Fitting a minibinder to a fungal N-terminal domain-containing protein

A leucine sits on a helix of this fungal N-terminal domain-containing protein, its greasy side chain flanked in sequence by lysines. A 73-residue helical minibinder was modelled against that spot, and a script then tried substitutions step by step, always on the best design so far, here called the working design. All structures and outcomes were computed, and none was checked by experiment.

Target sequence: MDPITISTAVITFAGAVVSIGKGIRKLKSLARTDADFCDLLNELEMLHVFAQQASHTVDGLGRSSDVLASSAQALERIRWDLCKTAAELDVLATDLALASSGRVDKQGQARIPKLKWQQNKKTVAELRVQCRRSRDNMALLLNMLQPSLLT

Starting binder: SKQEVIKILFDKMEDVLNAFEEEYPERRDELEELILRFSAILQKVERAPEGASPEDLMRQGEREMPEALAAVQ

Structure prediction before any mutation:
Amino acid sequence: MDPITISTAVITFAGAVVSIGKGIRKLKSLARTDADFCDLLNELEMLHVFAQQASHTVDGLGRSSDVLASSAQALERIRWDLCKTAAELDVLATDLALASSGRVDKQGQARIPKLKWQQNKKTVAELRVQCRRSRDNMALLLNMLQPSLLT
Amino acid sequence: SKQEVIKILFDKMEDVLNAFEEEYPERRDELEELILRFSAILQKVERAPEGASPEDLMRQGEREMPEALAAVQ
Repeated sequence: MDPITISTAVITFAGAVVSIGKGIRKLKSLARTDADFCDLLNELEMLHVFAQQASHTVDGLGRSSDVLASSAQALERIRWDLCKTAAELDVLATDLALASSGRVDKQGQARIPKLKWQQNKKTVAELRVQCRRSRDNMALLLNMLQPSLLT
Repeated sequence: SKQEVIKILFDKMEDVLNAFEEEYPERRDELEELILRFSAILQKVERAPEGASPEDLMRQGEREMPEALAAVQ
């Protein structure tokens, strides 16, 4: 894989990490009324931490790294998977935020309508599966790069 | 239109659900069943043919909501 292709993967990887952070902040602005919502947020925050670490490691190795070149196919699959998680989170967070506008709880915080949450339970479950896959991919990537990280 | 009926029923249902939760905070299983029943009512309206009368759909929803509430009590 050439340095331009690796640089594109690194940049879009970092962009996906930023997008995940934005989606998490959007969800955090909503009132928590369900344990599955809290679990989703905790899982997304953990993914975000791992993805930030992976992005930092990849960026620190440089675009011409022999390690990145030899792992390029795996890096591309892992990047694509992370971008998918970021996109799915953005769709969900935007939809829930729009549905919550104009509906506030007793504390004045925007609240997700119960029927809207119910309508999205399958989508939430699918995002949690995707989030676990992305997190496992981050751990795999960090393991593949670990000798280079120490040197 | 069908979309207007869905919006009106959704808002009415959400008000009922919030009132139930506030008055009966310990009856979580009944609240969850009521949420499922209200969701099913909305799905029936969403799946209705575009030629169906909005007035009939609204009347159907307004009849079925109290029936669902009675079913969980």

At the start, F10, M13 and L17 on the binder's first helix surrounded that leucine, the target's L115. Nearby acidic binder residues paired with the target's R103, K106 and K114, while I35 and L36 on the second helix rested against its Q118.

The first step combined N18D and M58I. On the first helix, N18 had hydrogen-bonded to the target's K114, while M58 on the third had no lasting target contact. Predicted affinity rose sharply, and this became the working design. D18 formed salt bridges with the target's R103, R111 and K114. Elsewhere on the binder, E14 gained a hydrogen bond to the target's L115 backbone, L31 met K114, and D11 lost its salt bridge to R103. A negative charge among basic side chains is the likeliest explanation, though M58I may have contributed.

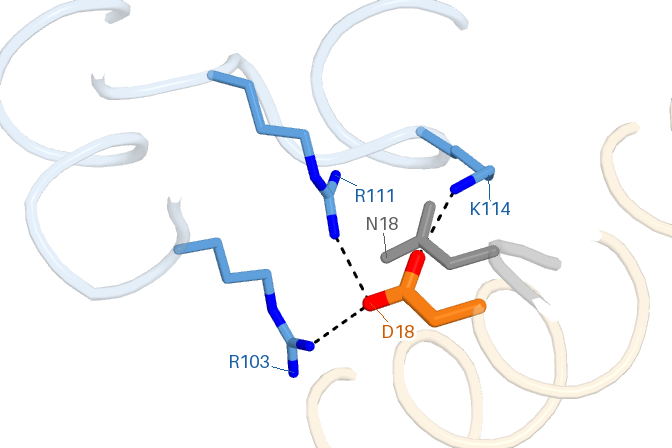
N18D beside the target's R103, R111 and K114, with the old side chain gray, the new one orange and target residues blue. In every panel, a dashed line is a polar contact in that particular model; the text counts only contacts that most of the models share.

Next came E14F and E32M. E14 had lain against the target's R103, P113, K114 and L115, hydrogen-bonding to the backbone of K114 and L115, whereas E32 only grazed K121. The variant scored below the working design. The binder moved to a different pose, with F14 against the target's A74, R77, N137 and L140, and M32 out of steady contact. A phenyl ring cannot replace those hydrogen bonds, which may explain the move.

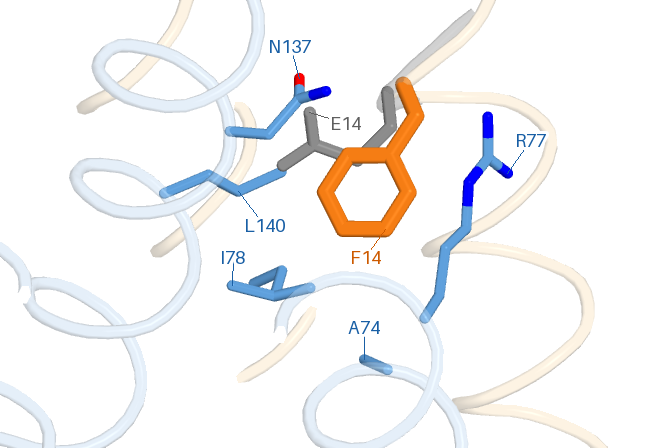
E14F near the target's A74, R77, N137 and L140, with the old binder laid onto the new pose.

L17E and L36F replaced leucines that had touched the target, the former at K114 and L115 and the latter at Q118. The predicted effect was negative. E17 kept the same neighbours without forming a salt bridge, F36 scarcely reached Q118, and the binder's L31 left K114. Putting a charge beside L115 or loosening the second helix probably outweighed a new salt bridge from the binder's E14 to R111.

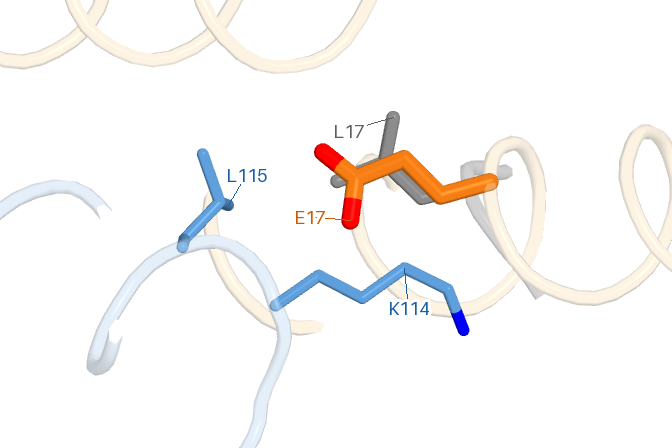
L17E beside the target's K114 and L115.

The fourth step paired E14K, at the glutamate holding the target's backbone, with F38K, at a residue brushing the target's L115. Predicted affinity fell steeply, and the binder could not be placed reliably. Lysine cannot accept hydrogen bonds as glutamate does, and the basic site would be expected to repel the added positive charges.

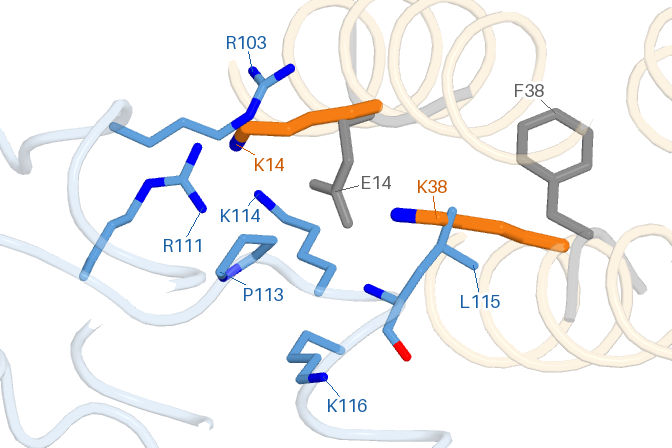
E14K and F38K laid onto the earlier pose, near the target's R103, R111 and P113 to K116.

D11N and I35Y followed. D11 had been in faint contact with the target's R103, and I35 had nestled against K114 and Q118. This pair scored far below the working design. N11 made a backbone hydrogen bond to R103, but Y35 retained only Q118, and the binder's L31 also lost K114. The bulkier tyrosine may have pushed the second helix off that lysine.

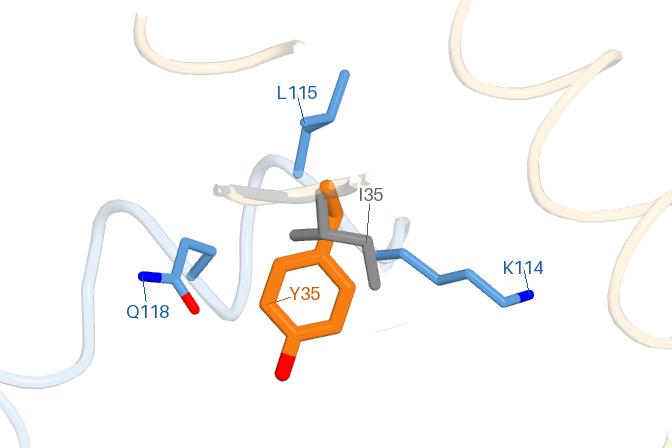
I35Y beside the target's K114, L115 and Q118.

The sixth step made E14R, again at the backbone-binding glutamate, and E21V, where the old residue had a salt bridge with the target's K114. Predicted affinity fell. In an altered pose, R14 hydrogen-bonded to the backbone of the target's G62, close to the like charge of R63, and V21 had no steady partner. Losing both acids plausibly made the original basic site less attractive.

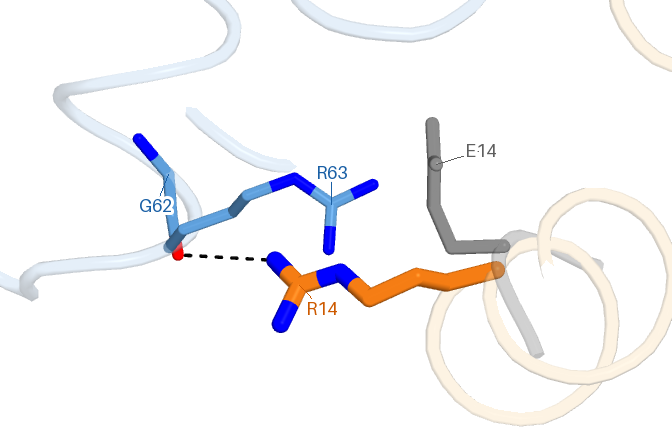
E14R near the target's G62 and R63, with the old binder laid onto the new pose.

F10Y was then tried with D18N. F10 had leaned on the target's P113 and L115, and D18 had paired with R103, R111 and K114. The result scored below the working design. Y10 kept the ring's contacts, but N18 offered only a hydrogen bond to K114, and the binder's E14 lost its packing against L115. This supports the value of a charge at position 18, although the tyrosine hydroxyl could also carry a cost.

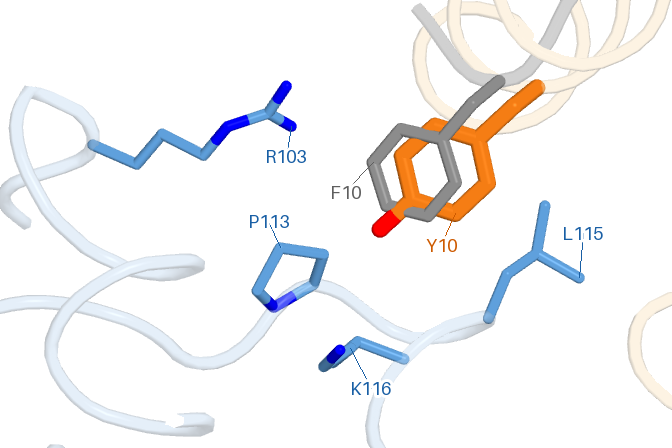
F10Y among the target's R103, P113, L115 and K116.

In the eighth step, D18E lengthened that salt-bridging acid, and S39G removed a side chain lightly touching the target's L115, Q118 and Q119. The predicted effect was negative. E18 paired with R103 and R111 but no longer with K114, and G39 merely skimmed L115. Aspartate's shorter reach may fit better, or glycine may have weakened the second helix.

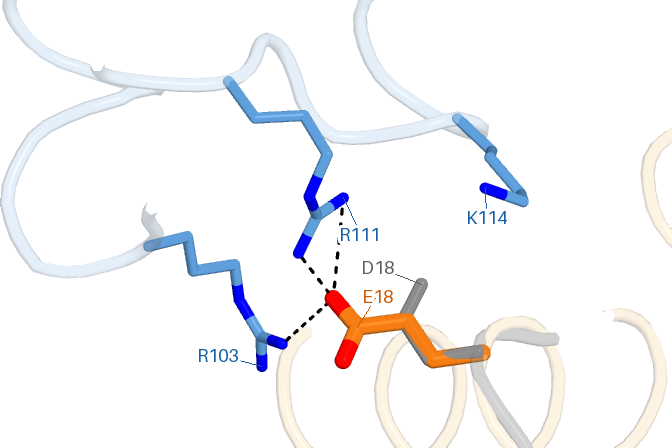
D18E beside the target's R103, R111 and K114.

D11N returned, this time with E32A. The old residues had only grazed the target, at R103 and K121 respectively. Predicted affinity was about unchanged, and the working design stayed as it was. N11 remained at the fringe of R103, and A32 had no lasting contact. With D11N apparently tolerated, I35Y became the likelier cause of the fifth step's drop.

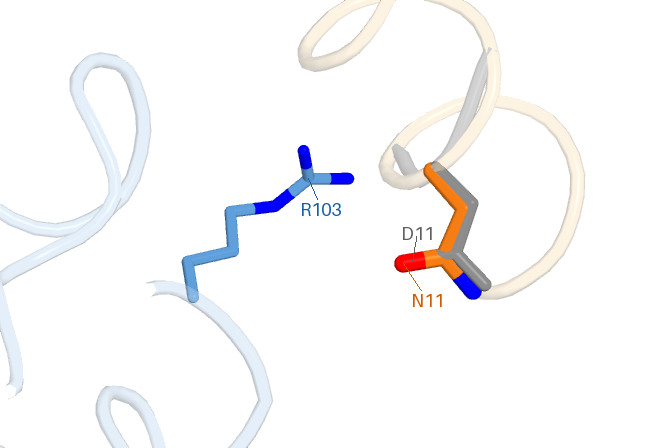
D11N beside the target's R103.

The tenth step brought K12E and E46A. K12 had no regular partner on the target, and E46 just reached its Q119. The variant scored roughly level with the working design and was not kept. Neither new residue engaged the target, so these positions seem peripheral. The binder's D11 gained a backbone hydrogen bond to R103 without evident benefit.

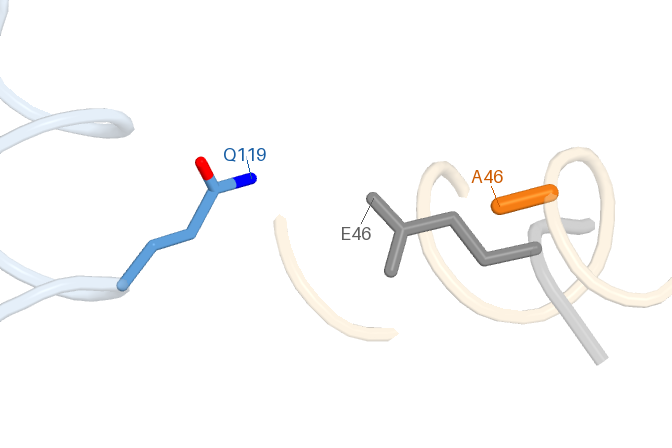
E46A near the target's Q119.

S39N and E55D came next. S39 had sat loosely by the target's L115, Q118 and Q119, while E55 on the third helix was outside the interface. Predicted affinity rose, and both substitutions entered the working design. N39 settled against L115 and Q119, hydrogen-bonding to Q119 and to the L115 backbone. The binder's I35 now reached L115 too, and its D11 made the backbone hydrogen bond to R103. Asparagine probably spanned a gap that serine could not, though its effect was not separated from that of D55, which stayed clear of the target.

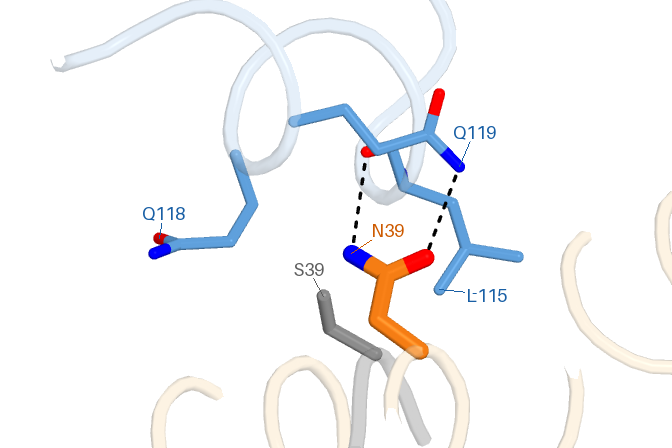
S39N beside the target's L115, Q118 and Q119.

On this background, F10L and E14I changed the ring lying on the target's P113 and L115 and the glutamate bonded to the adjacent backbone. The predicted effect was strongly negative. No dependable pose emerged, so contacts cannot explain the result, but isoleucine's side chain has no way to make the glutamate's hydrogen bonds.

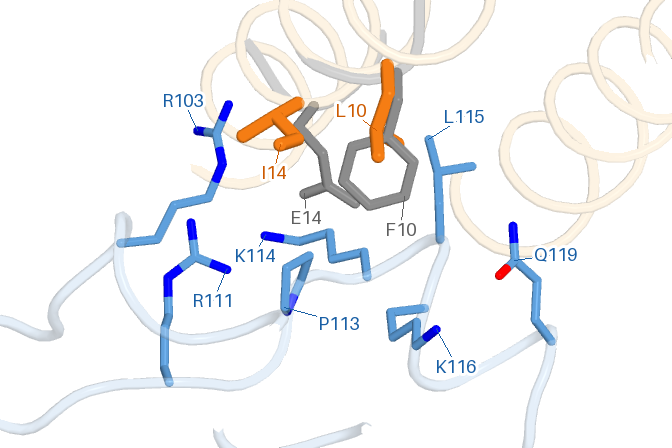
E14I and F10L laid onto the earlier pose, near the target's R103, R111 and P113 to K116.

The thirteenth step replaced the same glutamate through E14L and added L42W, where leucine had brushed the target's L115 and Q119. It scored far below the working design. L14 still touched R103, P113 and L115, but the backbone hydrogen bonds were gone, and W42 lay against Q119. The binder's F10 also lost P113, and its L17 lost K114. Hydrophobic contact at position 14 seems a poor substitute for hydrogen bonding, though the large tryptophan may share the blame.

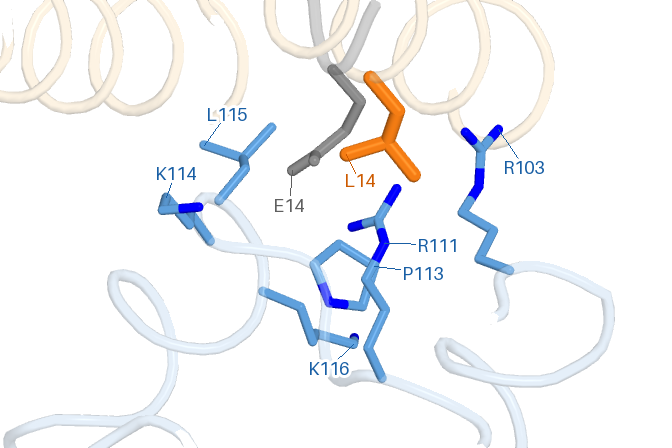
E14L among the target's R103, R111 and P113 to K116.

E14M and N39Y then altered residues on separate helices that had each hydrogen-bonded to the target's L115 backbone. Predicted affinity fell a long way, and the binder's placement became uncertain. Methionine has roughly glutamate's reach without its carboxylate, and tyrosine is much larger than asparagine, so both attachments may have failed together.

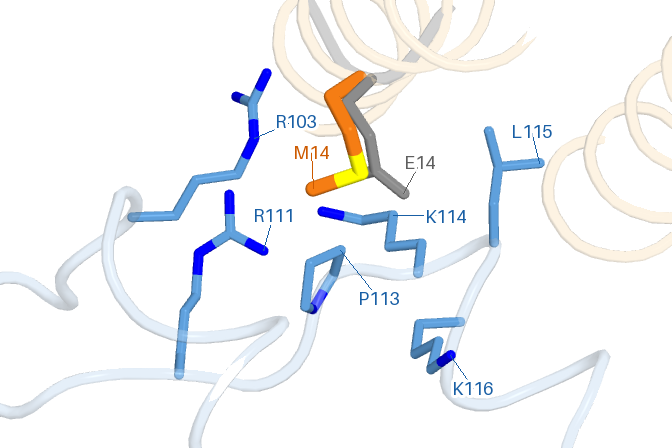
E14M laid onto the earlier pose, near the target's R103, R111 and P113 to K116.

Another step joined E14H, at the backbone-binding position, to L42V, on the edge of the target's L115 and Q119. The variant scored far below the working design and gave no trustworthy pose. Histidine can form hydrogen bonds, but presumably lacked the charge and shape that suited glutamate here.

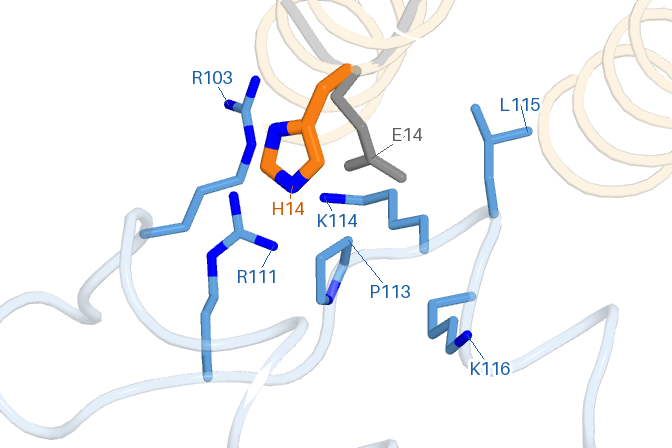
E14H laid onto the earlier pose, near the target's R103, R111 and P113 to K116.

F10I was combined with D15Y. F10 had covered the target's P113 and L115, and D15 had formed a salt bridge with R103. Predicted affinity fell sharply. I10 held only L115, Y15 found no stable partner, and the binder's D11 and D18 both lost their bonds to R103. Less hydrophobic cover and a looser hold on the arginine could each have contributed.

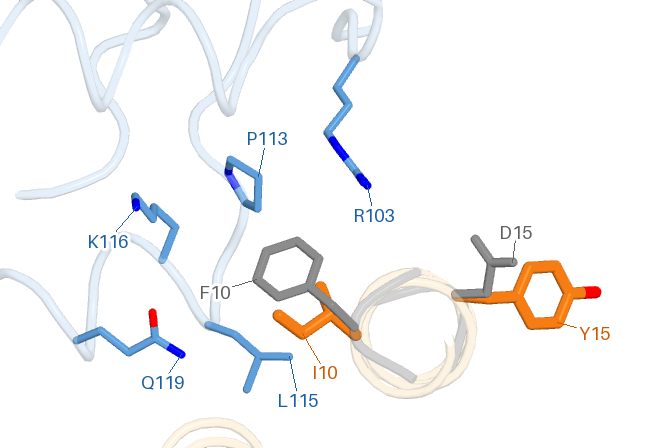
F10I and D15Y near the target's R103, P113, L115, K116 and Q119.

The best design overall came from the eleventh step. It carried N18D, S39N, E55D and M58I, scored far above the start, and had a confidently predicted interface.

Final binder: SKQEVIKILFDKMEDVLDAFEEEYPERRDELEELILRFNAILQKVERAPEGASPDDLIRQGEREMPEALAAVQ

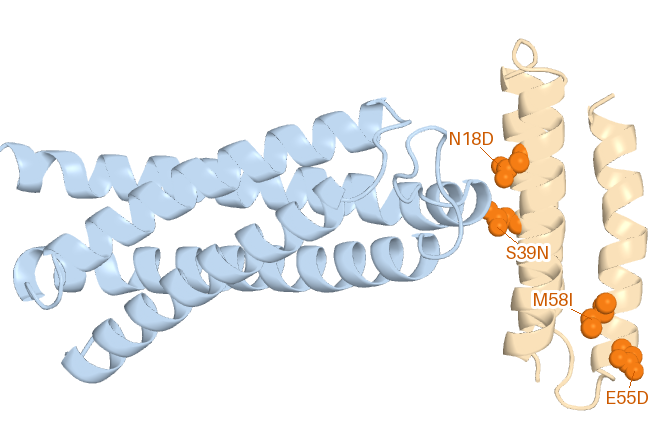
The final complex, with the target pale blue, the binder pale orange and side chains that differ from the start as orange spheres.

The predictions favor a binder that surrounds the target's L115 with hydrophobic side chains and meets its R103, R111 and K114 with acids. On the binder, F10, M13, L17 and I35 supply the hydrophobic cover, with L31 and L36 extending it to the target's K114 and Q118. The acids are E14, D15, D18 and E21, with aspartate apparently the best fit tried at 18. Glutamate at 14 and asparagine at 39 add hydrogen bonds to the target's backbone.

Above all, the predictions favor keeping E14: every variant without it scored lower, although each carried a second substitution. With the same caveat, they argue against removing the acids at 15, 18 or 21, replacing F10, putting a charge at 17 or placing a bulky ring at 35. Binder positions 11, 12, 32 and 46 appear to leave more room for change.